The target was a DUF5666 domain-containing protein from unclassified Acidobacteriota.

Target sequence: MKAFRTFIWLAVVAMAAPAAAHHGRGQSFDMKKQVTLKGSVSQVKWQNPHVLIFIDVTDDNGKMVTWGFENSNVHTLATQGYNRNTLKVGQPVTAIVNPATNGEPLGIIVKVILADGKEIMSRERGNPVD

Starting minibinder sequence: SMARYERIYLRYAREMRREYRRTPAEELYAVLHRIWRRFAADMQRASDESGDDDDPEADAYYIRLLFGLMRLMNRLRREAAQ

The predicted pose of the binder on its target:
Amino acid sequence: MKAFRTFIWLAVVAMAAPAAAHHGRGQSFDMKKQVTLKGSVSQVKWQNPHVLIFIDVTDDNGKMVTWGFENSNVHTLATQGYNRNTLKVGQPVTAIVNPATNGEPLGIIVKVILADGKEIMSRERGNPVD
Amino acid sequence: SMARYERIYLRYAREMRREYRRTPAEELYAVLHRIWRRFAADMQRASDESGDDDDPEADAYYIRLLFGLMRLMNRLRREAAQ
């Protein structure tokens, strides 16, 4: 196992280039599927073209997985009353998201549910994905 | 600042690949997660220091690199489970 993992690591490093990392892919999301993820905010990047929200999610086996989510742009969220202080690192949240088609812990925010049950940043009620 | 973001990405990608090679599979989840969190913090600091608030190309590259390292992390985790 370790020797095989070493081979894989070396092959990936030898094939990786900064330009490939910069230009190498698009991310596809299943806009007809929703998943519900409970966790705590790991990071928020409040910038265009998309606000990014990262959440630490503990799975049913107790393992922590960091998920990354795209939200609307800064203007759209600001017109709905949100800003860079709306979500804080460590804050418990539940995210409902359209997941990546490739099984990665990535998605597009449908809405965020706070610990008191308040729903924010909802795409279902006028928070469209840009 | 795109060059700075890229240097941060490459440093942490190398670190993740190194830990994949040397860390037992049962510990990899936590080890790679900690590397990811340090990466995200360094990227945030670089963004705060750059003053590139009106540079959409740099912002798009920043986002691409964040998701790029998340993808690498997840791939290494999957490969370790095989």
């Amino acid at each position: 196992m370790k020797a095989f993992r070493t081979f894989i690591w070396l092959a990936v490093v030898a094939m990786a280039a900064p330009a490939a990392a910069h230009h190498g892919r698009g991310q596809s999301f299943d806009m007809k599927k929703q998943v519900t993820l409970k966790g705590s905010v790991s990071q928020v990047k409040w910038q265009n073209p998309h606000v990014l929200i990262f959440i630490d999610v503990t799975d049913d086996n107790g393992k922590m997985v960091t998920w990354g989510f795209e939200n609307s742009n800064v203007h759209t969220l600001a017109t709905q009353g949100y800003n860079r202080n709306t979500l804080k690192v460590g804050q418990p949240v539940t995210a409902i998201v359209n997941p990546a088609t490739n099984g990665e812990p990535l998605g597009i925010i449908v809405k965020v549910i706070l610990a008191d049950g308040k729903e924010i940043m909802s795409r279902e009620r006028g928070n469209p994905v840009d | 600042s795109m060059a700075r973001y890229e240097r941060i990405y490459l440093r942490y990608a190398r670190e993740m690949r190194r830990e994949y090679r040397r860390t037992p599979a049962e510990e990899l989840y936590a080890v790679l997660h900690r590397i990811w969190r340090r990466f995200a913090a360094d990227m945030q600091r670089a963004s705060d220091e750059s003053g590139d608030d009106d540079d959409p190309e740099a912002d798009a590259y920043y986002i691409r690199l964040l998701f790029g390292l998340m993808r690498l992390m997840n791939r290494l985790r999957r490969e370790a489970a095989q």

All structures and binding outcomes here were predicted by computation, and none was measured.

Round 1 made the swap N74E in the binder's third helix, and the variant ranked lower than the start. The asparagine had only grazed target P105, and with glutamate the binder could not be placed reliably. A longer, negatively charged side chain may have been unwelcome here, though the contacts could not show why.

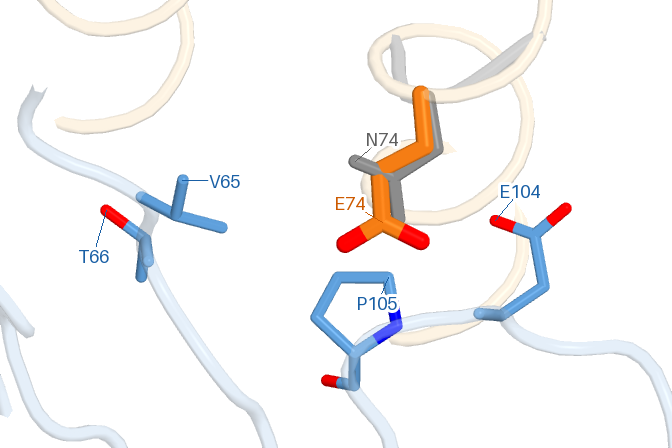
N74E is shown near target V65, T66, E104 and P105, with the variant overlaid on the earlier pose, the old side chain gray, the new one orange and target residues blue. Only one of the repeated predictions is pictured each time, with dashes for its possible hydrogen bonds; the text counts only contacts that most of the models share.

In round 2, D59N, also in helix 3, ranked higher and became the running best. The aspartate had rested against target Q47, whereas the asparagine only brushed Q47 and N48. The binder shifted, bringing its W36 against target Q43. Asparagine is about the size of aspartate but neutral, so the gain may have come from shedding the charge or from the new seating.

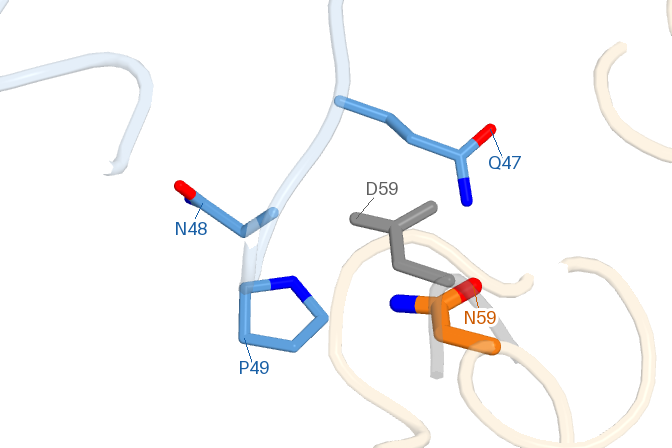
D59N is shown with target Q47, N48 and P49.

Round 3 tried N74H, which was expected to hurt binding badly. In the running best, binder N74 now lay against target V65 and T66 and hydrogen-bonded to the T66 backbone. Histidine, like glutamate, left the binder's placement uncertain. Together the two swaps suggested that a small, neutral amide suited the space beside this target strand.

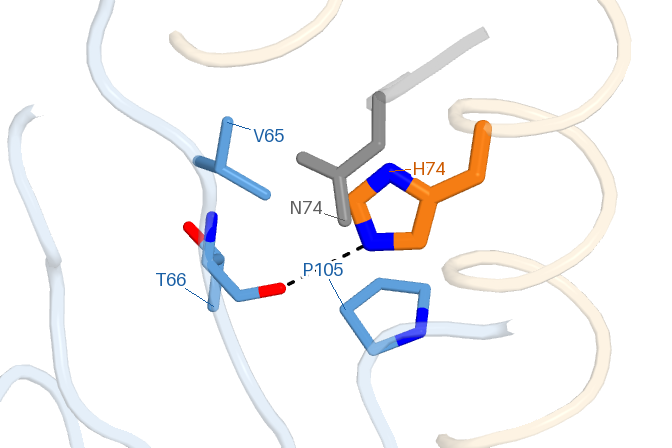
N74H is shown with target V65, T66 and P105.

The swap in round 4, E6L in helix 1, ranked lower. The glutamate had made glancing contact with target P18, while leucine found no lasting partner and the binder moved. The added hydrophobic surface bought no packing, but so faint an original contact did little to explain the drop.

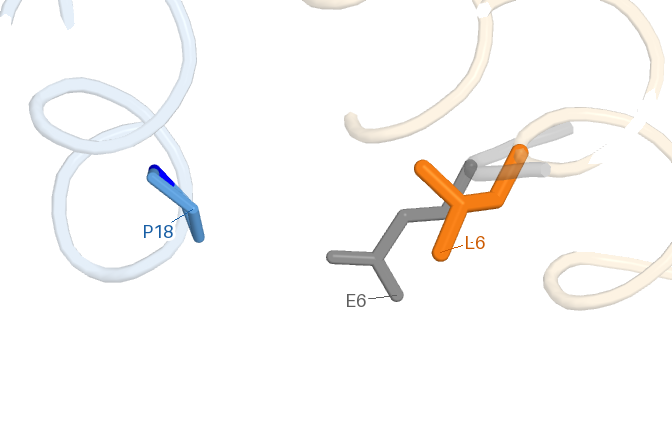
E6L is shown with target P18.

Round 5 placed R64I in helix 3 and was expected to hurt. The arginine had leaned on target H22 and hydrogen-bonded to its backbone. Isoleucine, whose side chain cannot form such a bond, met target V12 and A16 in an altered pose, and binder W36 and A40 came away from target Q43. The new hydrophobic contacts apparently did not repay those losses.

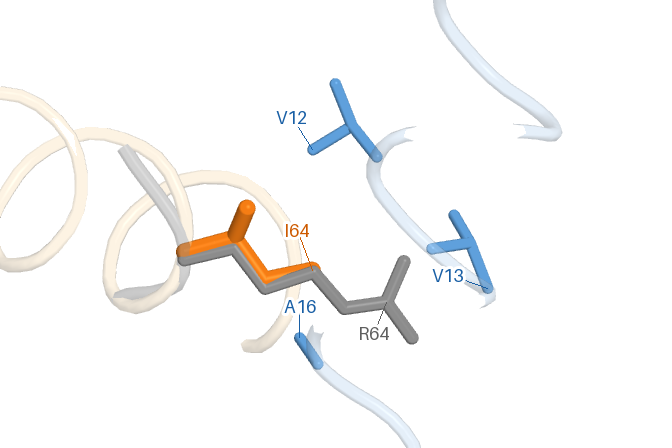
R64I is shown with target V12, V13 and A16, with the old binder overlaid on the new pose.

In round 6, I63T in helix 3 ranked far higher and joined D59N in the running best. Isoleucine had sat against target L52; threonine kept that contact and added a hydrogen bond to target Q47. Its methyl and hydroxyl groups plausibly suited this border between hydrophobic and polar surface. As the binder resettled, its H33 met target M64, its S47 hydrogen-bonded to target K45, and its A40 made a backbone hydrogen bond with target Q43, although binder W36 lost its packing there.

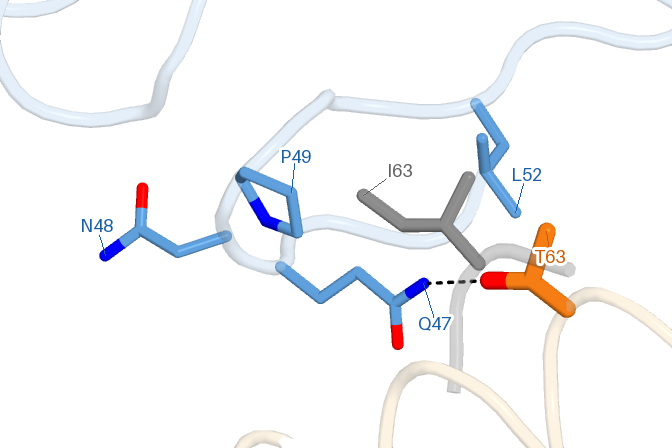
I63T is shown with target Q47, N48, P49 and L52.

Round 7 changed the same position with T63W, and the design ranked far lower. Tryptophan reached target H50 and L52 but gave up the hydrogen bond to Q47. The binder moved, its M70 gaining target L106 and its A40 losing the backbone bond with target Q43. Across isoleucine, threonine and tryptophan, small size and a well-placed hydroxyl seemed to matter more than hydrophobic bulk.

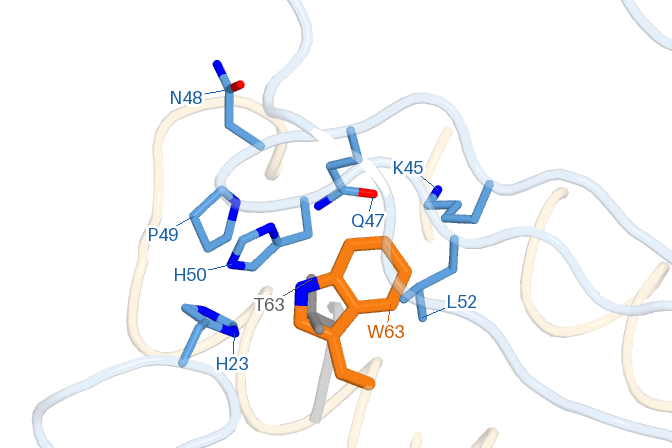
T63W is shown with nearby target residues, including Q47, H50 and L52.

A40G in helix 2, the swap of round 8, was expected to help and was carried forward. Alanine had both packing and a backbone hydrogen bond with target Q43, which glycine scarcely reached. Binder W36 took up both interactions, while binder R77 lost a hydrogen bond to the backbone of target M64. Glycine usually costs a helix some stability, but removing the methyl group may have made room for Q43 to settle against the tryptophan.

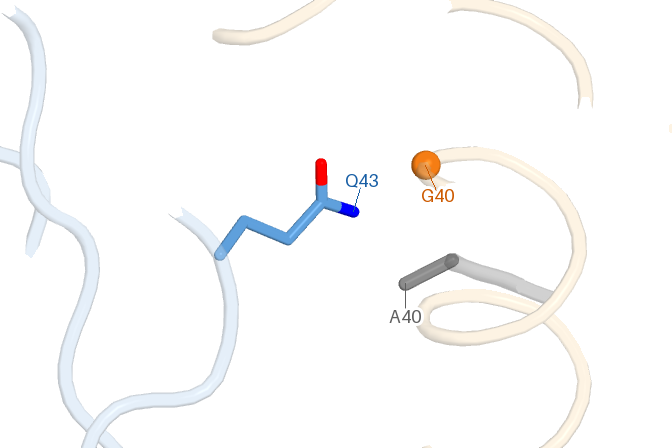
A40G is shown with target Q43.

Round 9 removed a hydroxyl from helix 3 with Y62F, which ranked lower. Tyrosine had lain along target K45, whereas phenylalanine only skimmed target Q47. Binder L66 picked up K45, but binder N59 lost its packing with Q47. The polar tip of tyrosine may have helped hold the ring beside the lysine.

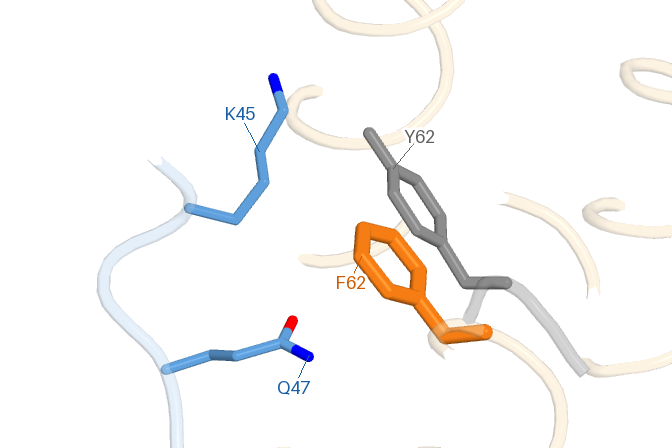
Y62F is shown with target K45 and Q47.

In round 10, R64P was expected to hurt severely. By then the arginine only grazed target A20, and proline held no consistent contact. The pose changed: binder W36 lost its hydrogen bonds with target S42 and Q43, binder Y29 traded target K63 for a hydrogen bond to D56, and binder Y62 and L66 met target Q47 and K45, respectively. Proline lacks the backbone NH that a helix relies on, so distortion of helix 3 was a likelier cause than the loss of a faint contact.

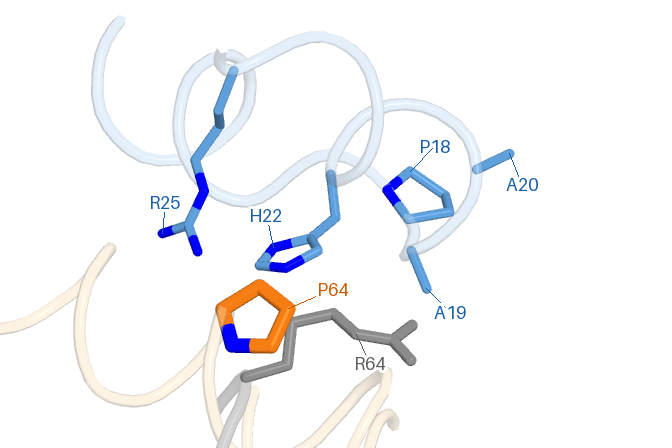
R64P is shown with target P18, A19, A20, H22 and R25.

Round 11 introduced L76E in helix 3 and ranked lower. Neither side chain kept contact with the target, yet the binder shifted, its H33 gaining packing with target D56 and its R77 leaving target M64. The effect was presumably indirect, perhaps because a charge disturbed the binder's own packing.

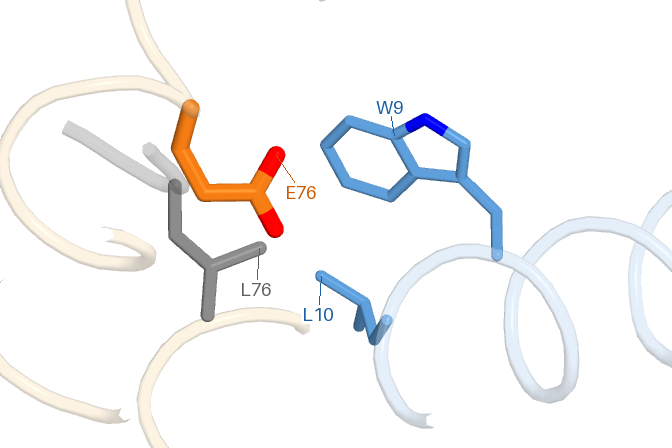
L76E is shown with target W9 and L10.

The swap F67Y in round 12 was expected to hurt. From the middle of helix 3, phenylalanine had covered target L52, F54, G68 and L106, while tyrosine retained only F54 and L106. This largely hydrophobic patch probably accommodated the extra hydroxyl poorly, since burying one without a partner is costly.

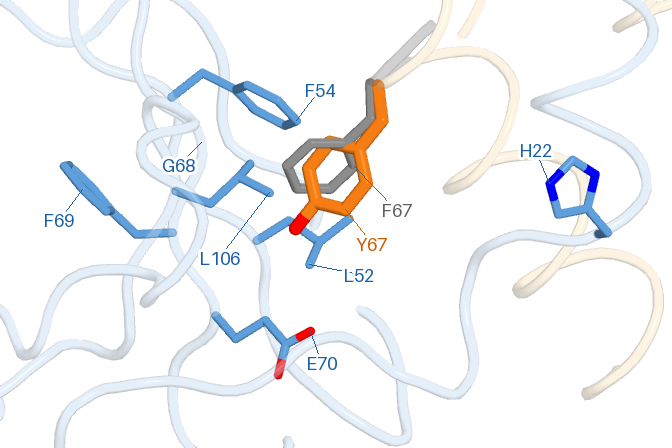
F67Y is shown with nearby target residues, including L52, F54, G68 and L106.

In round 13, R21S in helix 1 left the ranking about the same and was not kept. The arginine had just brushed target W9, and serine made no persistent contact, suggesting that this touch contributed little.

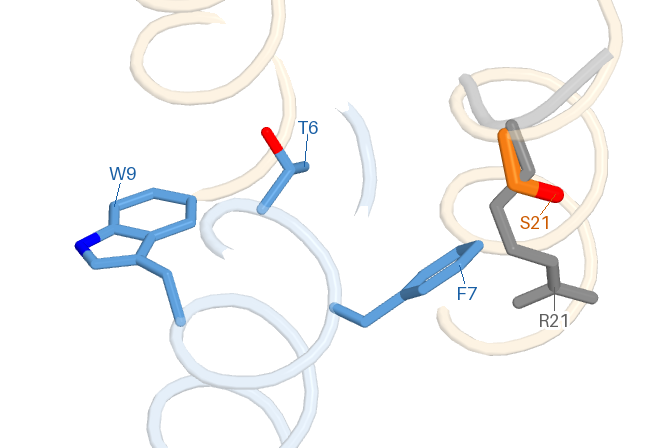
R21S is shown with target T6, F7 and W9.

Round 14 tried R17G, a turn earlier in that helix, and ranked about level with the running best, which stayed in place. Arginine had rested on target V13, and glycine offered no replacement. That contact therefore appeared dispensable.

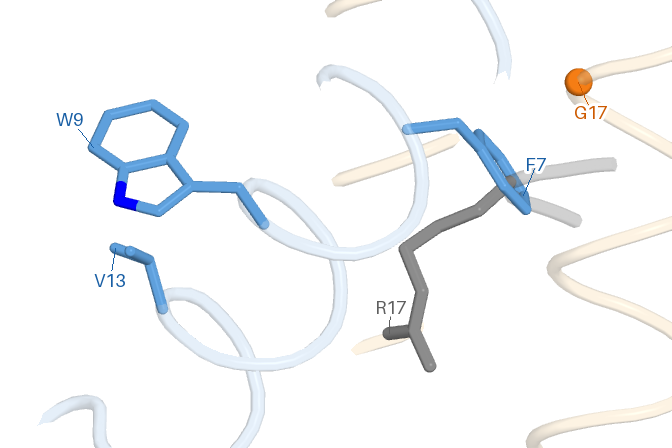
R17G is shown with target F7, W9 and V13.

R17M followed in round 15 and ranked lower. Methionine settled on target I8 instead of V13, and the binder moved. Its R64 gained packing with target M15 and a hydrogen bond to that residue's backbone, while its R77 lost target M64. Because glycine had been tolerated, the harm more likely came from methionine favoring a different pose than from the absence of arginine.

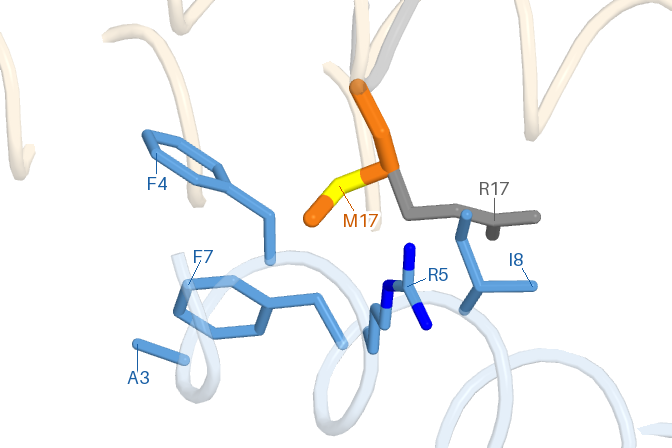
R17M is shown with target A3, F4, R5, F7 and I8, with the old binder overlaid on the new pose.

Round 16 made Y20F in helix 1, a swap expected to hurt. Tyrosine had lain against target W9, but phenylalanine held no stable contact. The hydroxyl may have helped position the ring, though the contacts did not show how.

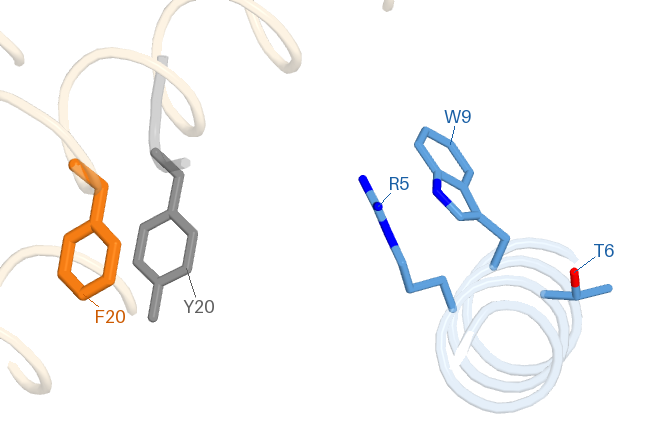
Y20F is shown with target R5, T6 and W9.

The best design overall was that of round 8, which carried A40G, D59N and I63T and ranked far higher than the start.

Final sequence: SMARYERIYLRYAREMRREYRRTPAEELYAVLHRIWRRFGADMQRASDESGDDDDPEANAYYTRLLFGLMRLMNRLRREAAQ

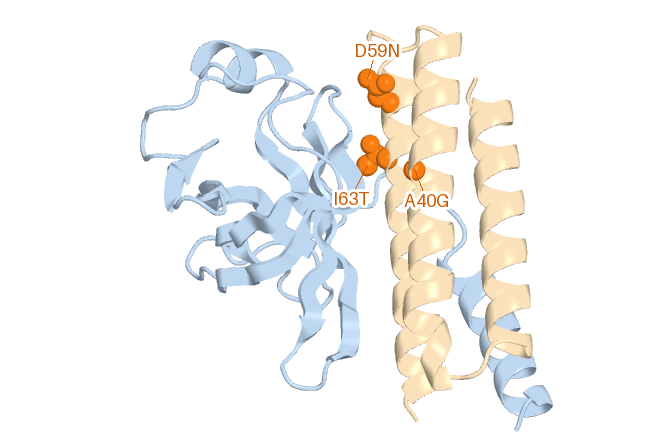
The final complex is shown with the target pale blue, the binder pale orange and the swaps A40G, D59N and I63T marked by orange spheres.

The predictions favored a binder that laid helices 2 and 3 across the target's strands. At the center, binder W36, L66, F67 and M70 gathered large hydrophobic side chains around target F54, with phenylalanine preferred to tyrosine at 67. Polar contacts surrounded them: binder H33 hydrogen-bonded to target D56, binder S47 to target K45, and binder N74 and R77 to target T66. Several of these positions were never swapped, so their roles rested on modelled contacts alone.

Among the binder positions tested, the predictions favored neutral amides at 59 and 74, a small hydroxyl-bearing residue at 63, glycine at 40, arginine at 64 and leucine at 76. Positions 17 and 21 tolerated the smaller residues tried. The changes to avoid were bulk at 63, a larger or charged residue at 74, proline or isoleucine at 64, a negative charge at 76, loss of the tyrosine hydroxyl at 20 or 62, and hydrophobic swaps at 6 or 17.